Designing a nanobody against an acyl carrier protein

Our target is an acyl carrier protein from Bacteroidota, one of a family of small proteins that carry growing acyl chains. The site is mostly helical, with hydrophobic patches set among many acidic side chains.

Here is the target: MERNEIQLIVNGFLVEEFEINENLINPEARLIEDLGISSLDFVDIVVIIEKEFGFKVKREEITQIRTLKDMYVYIENRI

And here is the starting nanobody: QVQLVETGGGLVQPGGSLRLSCTASGFGTFIRYWYWVRQAPGKGLEWLSEINLVGSSISYADSVKGRFTISRDNAKNTLYLQMNSLQPDDTAVYFCAKERSLLRSLSIENFYWGQGTQVTVSS

Predicted starting complex, target first:
């Protein structure tokens, strides 16, 4: 799966499930500060990532995911 | 307002082929999981096939494996079902469906539905 396909899947569920304004979506966007993603949203995001990409997210790895680009890289390295 | 519209149904002889289309409008994003479902006369729903956004995940019910092929064209917001080797027991109304949320159960209430297109396989 290529980076652009990962971006399509991730951006798609952020807009649809979390109602993120697609105009705010760019790789440099900070998940909490720029997109308004809460700690509770992260629980749901992990569920969706595991369902969409077929790997288990480790709790200790979540702290490295601060921007949208970090999320793309995290997924890319594990599939 | 969101809408799914199926087309391409009709009458076909056993052994024949049909291609169904489902066009989506009003969703604001590409459909992430798209489904084909059918209902034969007097029967419940049979979930036939599923495709994800990028086409990397595709599944089929055993009853149609090898005969039916799901595909999608994201530029046209259109889902397809190529049906080959049709038999009389494939006679049904065919629906396309989209999940409302991946965070909800897979109950009927968690889907948007088209109106359906009739497929009749008869000699």
């Amino acid at each position: 799966m290529e980076r652009n396909e990962i971006q399509l899947i991730v951006n798609g569920f952020l807009v649809e499930e979390f109602e993120i304004n697609e105009n705010l979506i760019n790789p440099e966007a900070r998940l909490i500060e720029d997109l308004g993603i809460s700690s509770l949203d992260f629980v749901d995001i992990v569920v969706i990532i595991e369902k969409e990409f077929g790997f288990k997210v480790k709790r200790e790895e979540i702290t490295q995911i601060r921007t949208l680009k970090d999320m793309y890289v995290y997924i890319e390295n594990r599939i | 307002q969101v809408q799914l519209v199926e087309t391409g149904g009709g009458l076909v002889q056993p052994g024949g082929s049909l291609r169904l289309s489902c066009t989506a409008s009003g969703f604001g994003t590409f459909i992430r999981y798209w489904y084909w479902v059918r209902q034969a006369p007097g029967k419940g729903l049979e979930w036939l096939s599923e495709i994800n956004l990028v086409g990397s995940s595709i599944s089929y019910a055993d009853s149609v494996k090898g005969r039916f092929t799901i595909s999608r064209d994201n530029a046209k917001n259109t889902l397809y079902l190529q049906m080959n080797s049709l038999q009389p027991d494939d006679t049904a109304v065919y629906f396309c469906a989209k999940e409302r949320s991946l965070l909800r159960s897979l109950s009927i209430e968690n889907f948007y539905w088209g109106q359906g297109t009739q497929v009749t396989v008869s000699s």

Numbering runs sequentially along each chain, with no antibody scheme. Every structure and outcome here is computed, and none is measured.

At the start, the binder's CDR1 puts Thr29 against target Val15 and hydrogen-bonds Tyr33 to target Glu52. Binder Arg32 lies over the target's Gly12 and Phe13, forming salt bridges with Glu16, Glu17 and Glu52. CDR2 rests around target Ile9, while CDR3 reaches target Glu17, Asp44, Val47 and Ile48. Each design makes replacements in the parent sequence, meaning the best binder so far, and is compared with it.

Design 1. We begin with T29I, R32K, S101R and L102Y, and the predicted effect is negative. In the parent sequence, Arg32 pairs with the target's glutamates, while Ser101 and the Leu102 backbone hydrogen-bond to target Glu17. Lysine keeps arginine's charge with less reach, but no reliable pose emerges to show which replacement hurts.

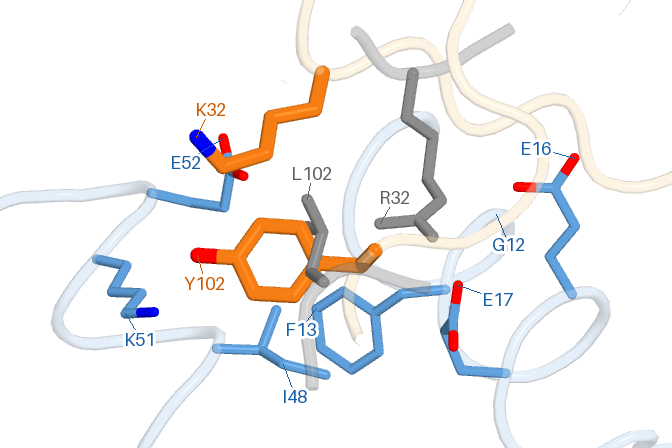
R32K and L102Y near target Glu16, Glu17 and Ile48, with old side chains gray, new ones orange and target residues blue. Here and below, any dashes link polar atoms that lie close in one sampled model; the text follows the consensus of the predictions, so the two can differ.

Design 2. Y33W alone has a strongly positive predicted effect. Like tyrosine, tryptophan lies against target Glu52 and hydrogen-bonds to it, and binder Leu102 now touches that glutamate too. The larger ring may fit more snugly, though such similar contacts hardly explain so large a gain. We carry Trp33 forward.

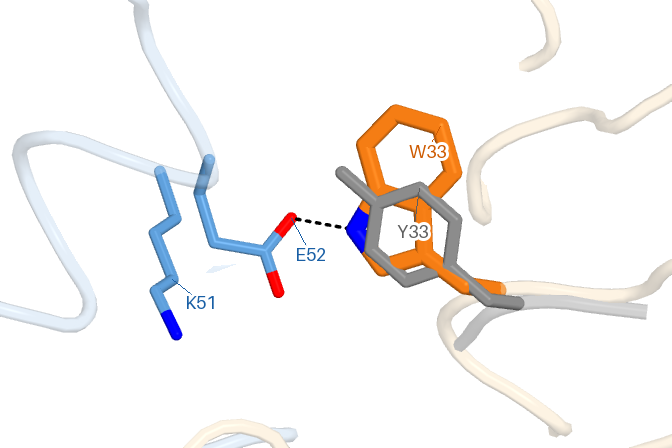
Y33W beside target Lys51 and Glu52.

Design 3. Now take R32Y, W33Y, S105P and I108P: the predicted effect is strongly negative. This removes the charge behind binder Arg32's salt bridges, undoes the favorable tryptophan and puts prolines into CDR3. Without a dependable pose, we cannot apportion the loss.

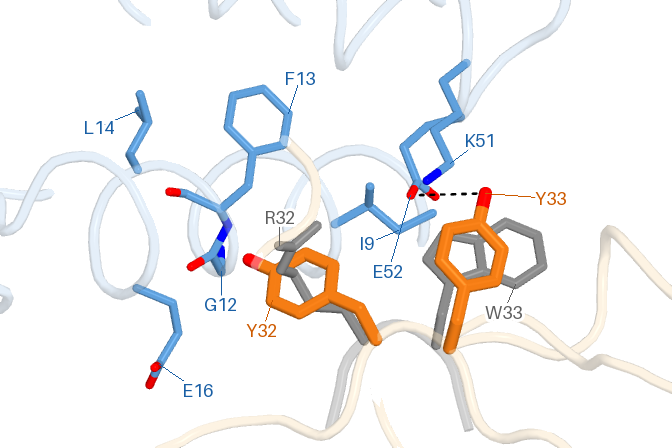
R32Y and W33Y near target Phe13, Glu16 and Glu52.

Design 4. For T29S, R32L, E99R and R100K, the predicted effect is positive. Where Thr29 only grazes the target, Ser29 makes a hydrogen bond to its Glu22 and a backbone hydrogen bond to its Glu16. Binder Leu32 gives up the salt bridges but still covers target Gly12 and Phe13, and binder Phe30 settles onto that helix. In CDR3, Lys100 brushes target Glu17, and Arg99 sits near the like charge of target Lys51. Closer CDR1 packing may outweigh the lost charge pairs, but no replacement is isolated. All four enter the parent sequence.

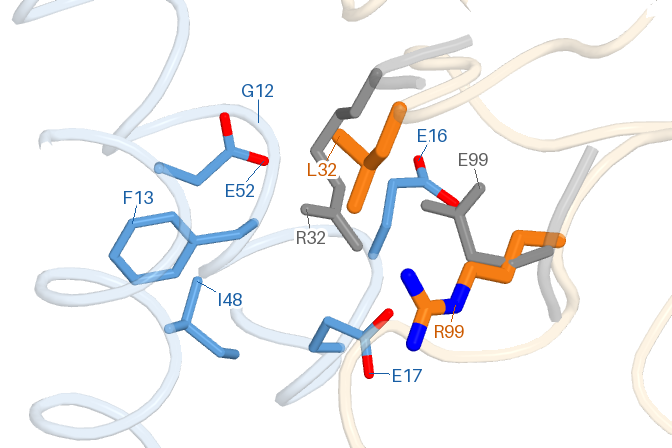
R32L and E99R with target Gly12, Phe13, Glu17 and Glu52.

Design 5. With S101R alone, the predicted effect is strongly negative. Serine hydrogen-bonds to target Glu17; arginine bonds to the target backbone there and forms a salt bridge with Glu19. Meanwhile, binder Ser29 and Phe30 lose their backbone hydrogen bonds to target Glu16. The long side chain seems to gain its charge pair at CDR1's expense.

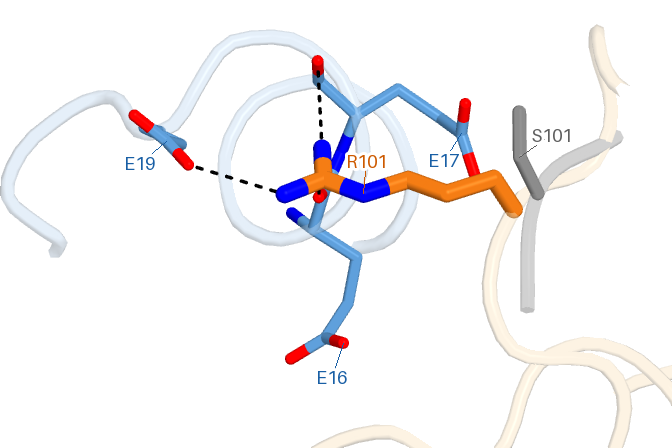
S101R near target Glu16, Glu17 and Glu19.

Design 6. F30Y, W34M, S57K and S105P together have a positive predicted effect. Binder Tyr30 keeps a ring over target Gly12 and Val15, trades Leu8 for Asn11 and adds a hydrogen bond to Glu22, presumably through its hydroxyl. Binder Lys57 newly reaches target Glu52, while positions 34 and 105 still make no lasting contact. The credit belongs to the set, and we keep all four.

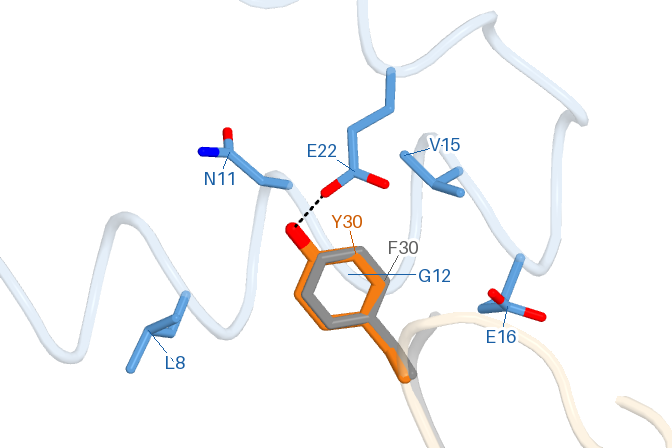
F30Y among target Asn11, Gly12, Val15 and Glu22.

Design 7. The predicted effect of L102W is negative. Tryptophan keeps leucine's contacts with target Glu17 and Ile48 and adds Lys51, which also pairs with binder Glu50. But neighboring binder Leu103 comes off target Val47 and Ile48, suggesting that the extra bulk displaces useful hydrophobic packing.

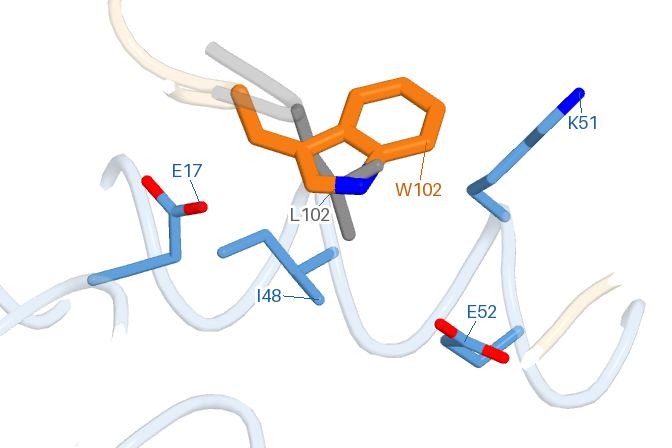
L102W beside target Glu17, Ile48 and Lys51.

Design 8. Next come Y30S, R104L, L106F and I108P, with a strongly negative predicted effect. Serine merely grazes target Glu16, uncovering the surface under the tyrosine, and binder Ser29 loses its hydrogen bonds. The three CDR3 positions have no stable contact before or after, so suspicion falls on position 30.

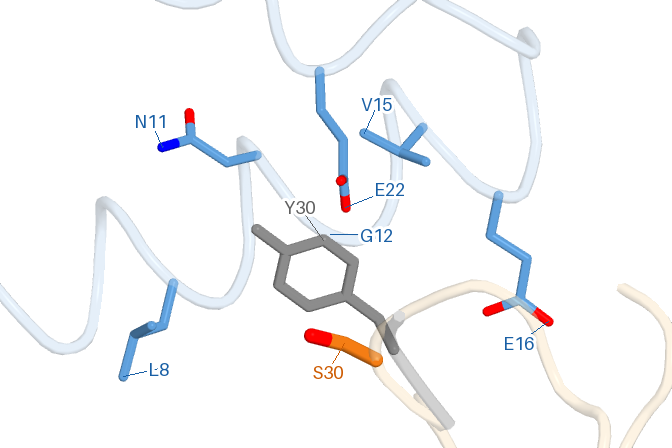
Y30S near target Gly12, Val15, Glu16 and Glu22.

Design 9. Y30S by itself gives a strongly negative predicted effect. Again the ring's packing disappears, and binder Ser29 lets go of target Glu16 and Glu22. A returning salt bridge from binder Lys98 to target Glu16 does not compensate. So this one replacement is enough for a large loss.

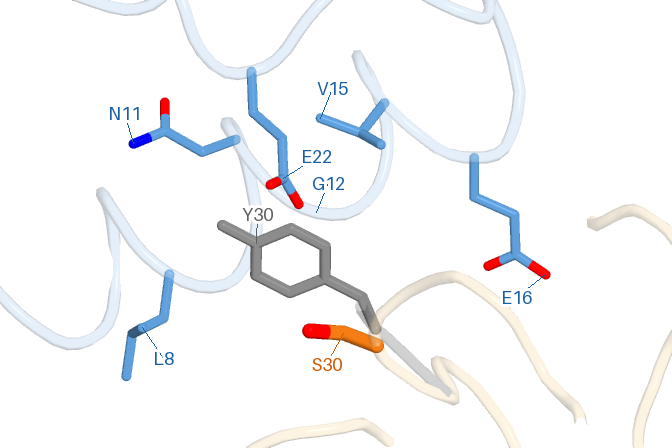
Y30S with target Asn11, Val15, Glu16 and Glu22.

Design 10. Combine G28R, L32W, N52K and K57W, and the predicted effect is strongly negative. In the parent sequence, Leu32 fits against target Gly12 and Phe13, while binder Asn52 hydrogen-bonds to target Glu52. Every new side chain is larger, so crowding is plausible, but the pose is too uncertain to tell.

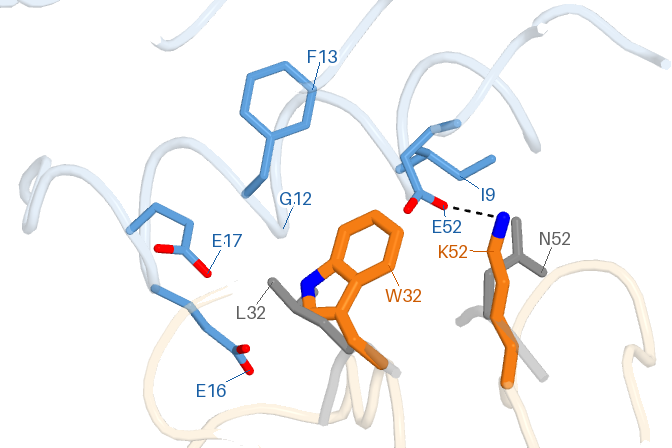
L32W and N52K near target Gly12, Phe13 and Glu52.

Design 11. For L53E, V54R, S101L and L102H, we get a strongly negative predicted effect. Charges replace the hydrophobic side chains resting on target Leu8 and Ile9, and a leucine side chain cannot reproduce serine's hydrogen bond to target Glu17. Either could hurt, though we have no trustworthy pose to check.

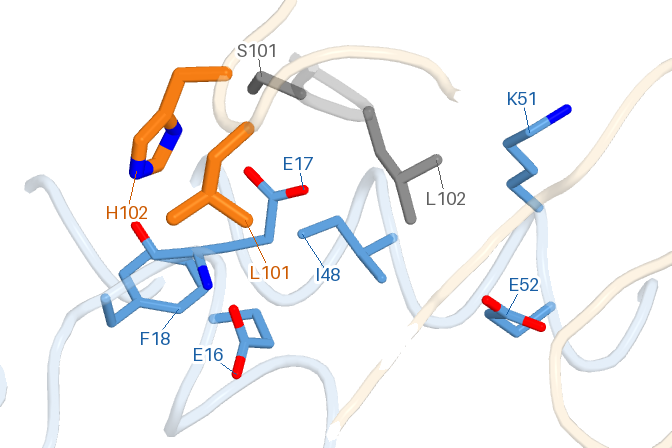
L102H and S101L, laid onto the parent sequence's pose, near target Glu17, Phe18 and Ile48.

Design 12. Y30G has a strongly negative predicted effect. Glycine keeps none of tyrosine's contacts, and binder Ser29 loses its backbone hydrogen bond to target Glu16. As with serine, removing the ring appears to loosen the surrounding loop.

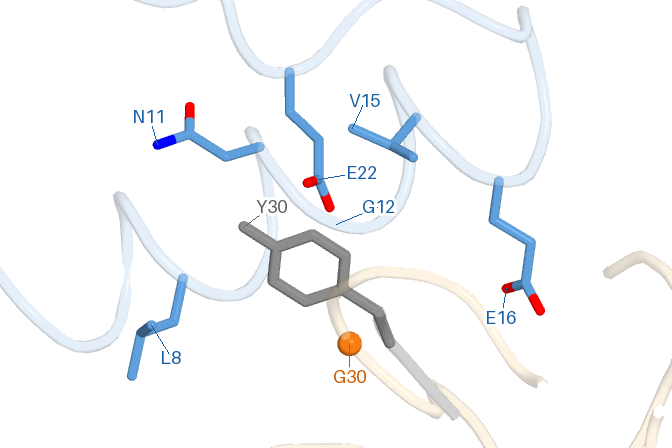
Y30G beside target Gly12, Val15 and Glu22.

Design 13. With N52E, V54I, S56N and S101R, the predicted effect is strongly negative. Binder position 52 trades its hydrogen bond to target Glu52 for a likely repulsion, while positions 54 and 56 change little. Binder Arg101 again pairs with target Glu19, and again binder positions 29 and 30 lose their backbone bonds to target Glu16.

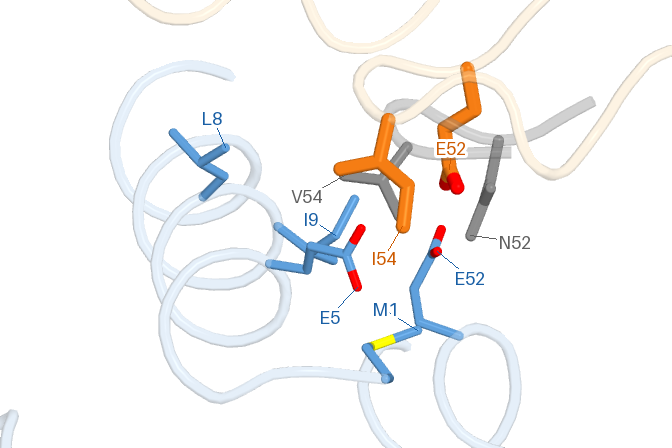
V54I and N52E near target Leu8, Ile9 and Glu52.

Design 14. Consider Y30H, S56G, L102F and L103I, whose predicted effect is strongly negative. Histidine keeps a hydrogen bond to target Glu22 but loses Asn11 and Glu16, and binder Ser29 loses its hydrogen bonds too. Binder Ile103 trades target Val47 for Phe18. The smaller ring at position 30 may anchor CDR1 poorly, though it is not tested alone.

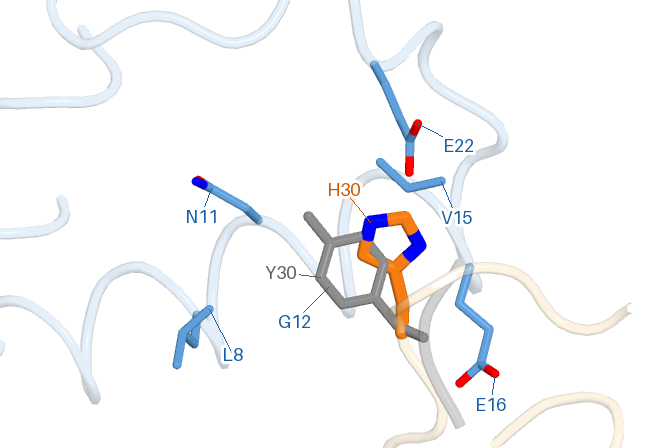
Y30H among target Asn11, Val15, Glu16 and Glu22.

Design 15. I31F, R104L, L106F and I108P produce a negative predicted effect. Binder Phe31 gains a backbone hydrogen bond to target Glu16, but binder Ser29 loses its own, and Tyr30 stops packing there. The new CDR3 residues make no persistent contact, so any influence they have is probably indirect.

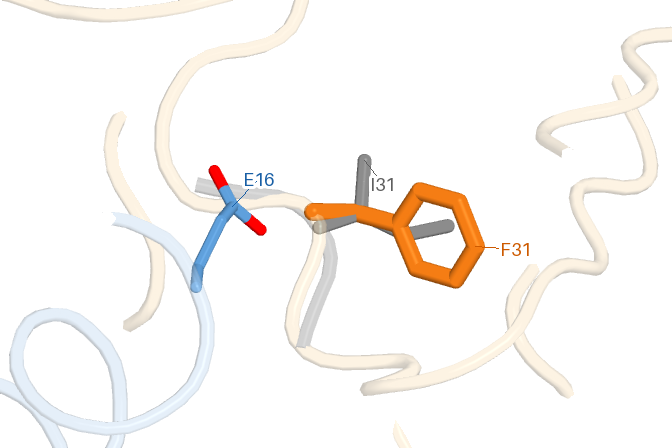
I31F beside target Glu16.

Design 16. When we make Y30E, L32P, L102Y and L103I, the predicted effect is strongly negative. Glutamate puts a negative charge where tyrosine meets target Glu16 and Glu22, and proline may distort CDR1 over target Gly12. That is chemical inference, since the complex cannot be modelled with confidence.

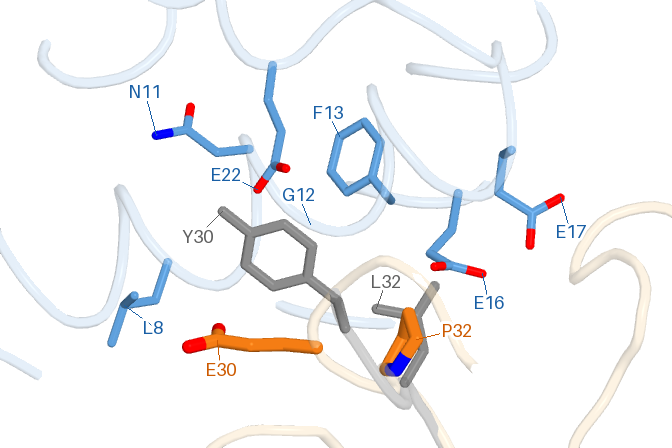
Y30E and L32P near target Gly12, Glu16 and Glu22.

Design 17. The set Y30K, L32N, V54M and L102R has a strongly negative predicted effect. It swaps the ring and leucines lying along target Gly12 to Glu17 for charged or polar groups. No convincing pose results, but positive charge seems a poor substitute for packing, even on this acidic surface.

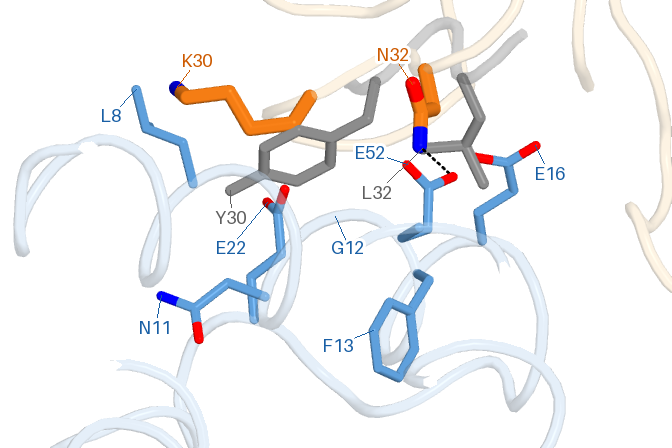
Y30K and L32N with target Gly12, Phe13 and Glu22.

Design 18. For L32N, W33H, N52R and L103F, the predicted effect is strongly negative. Binder Asn32 loses leucine's packing on target Gly12 and Phe13, and binder His33 scarcely reaches target Glu52. Binder Arg52 gains a salt bridge to that glutamate, and Phe103 shifts toward target Phe18. These contacts apparently cannot offset the disruption of CDR1.

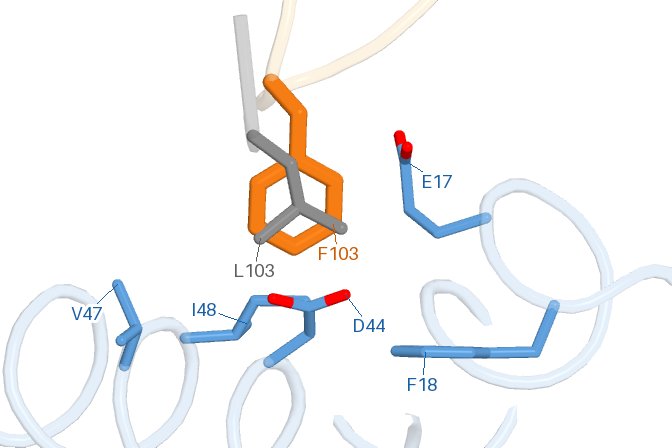
L103F among target Phe18, Asp44, Val47 and Ile48.

Design 19. On its own, L32H gives a strongly negative predicted effect. Histidine keeps leucine's contacts, adds target Ile9 and hydrogen-bonds to the backbone of target Phe13. Yet binder Ser29 and Tyr30 lose their backbone bonds to target Glu16, so accommodating the polar ring may shift the loop.

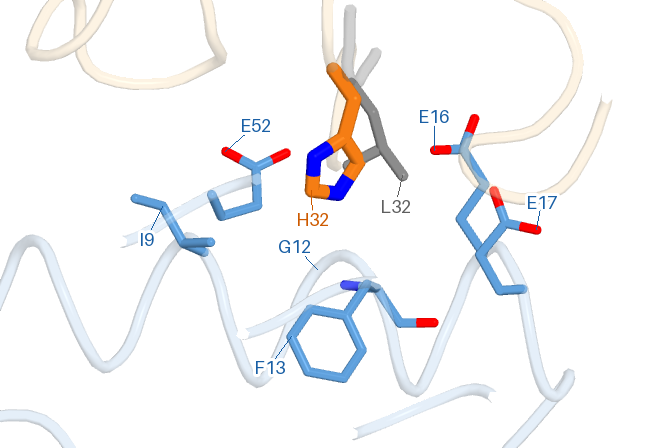
L32H near target Ile9, Gly12, Phe13 and Glu16.

The best sequence overall is therefore design 6, which carries T29S, F30Y, R32L, Y33W, W34M, S57K, E99R, R100K and S105P. Against the start, their predicted effect is strongly positive, and the interface is modelled with confidence.

Here is that nanobody: QVQLVETGGGLVQPGGSLRLSCTASGFGSYILWMYWVRQAPGKGLEWLSEINLVGSKISYADSVKGRFTISRDNAKNTLYLQMNSLQPDDTAVYFCAKRKSLLRPLSIENFYWGQGTQVTVSS

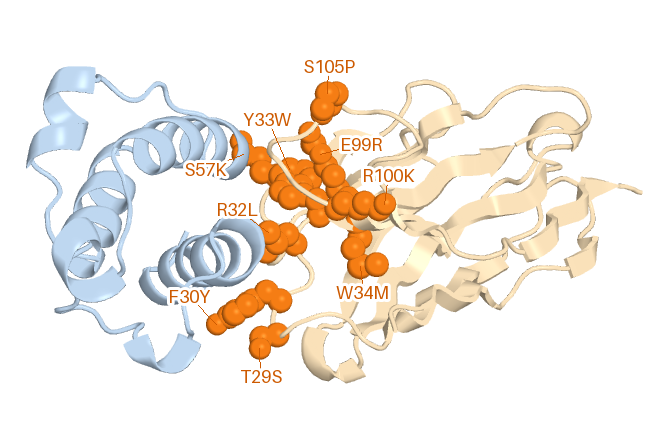
The final complex, with the target pale blue, the binder pale orange and side chains that differ from the start as orange spheres.

So what does this target want? The predictions favor a closely seated CDR1. That means a large aromatic residue at binder position 30, here tyrosine, covering target Gly12 and Val15 and joining binder Ser29 in hydrogen bonds to target Glu16 and Glu22. It means a nonpolar leucine at position 32 over target Phe13, and tryptophan at position 33 against target Glu52.

In CDR3, the predictions favor a small hydrogen-bonding residue at position 101 for target Glu17, with leucines at 102 and 103 around target Ile48. In CDR2, where the evidence comes only from combined replacements, they favor hydrophobic residues at 53 and 54 and a neutral hydrogen-bonding residue at 52.

They argue against shrinking binder position 30, putting histidine at 32, adding bulk at 101 or 102, and placing acids beside the target's glutamates. Above all, however acidic this target looks, a new salt bridge is not predicted to pay when CDR1 loses its hold on target Glu16.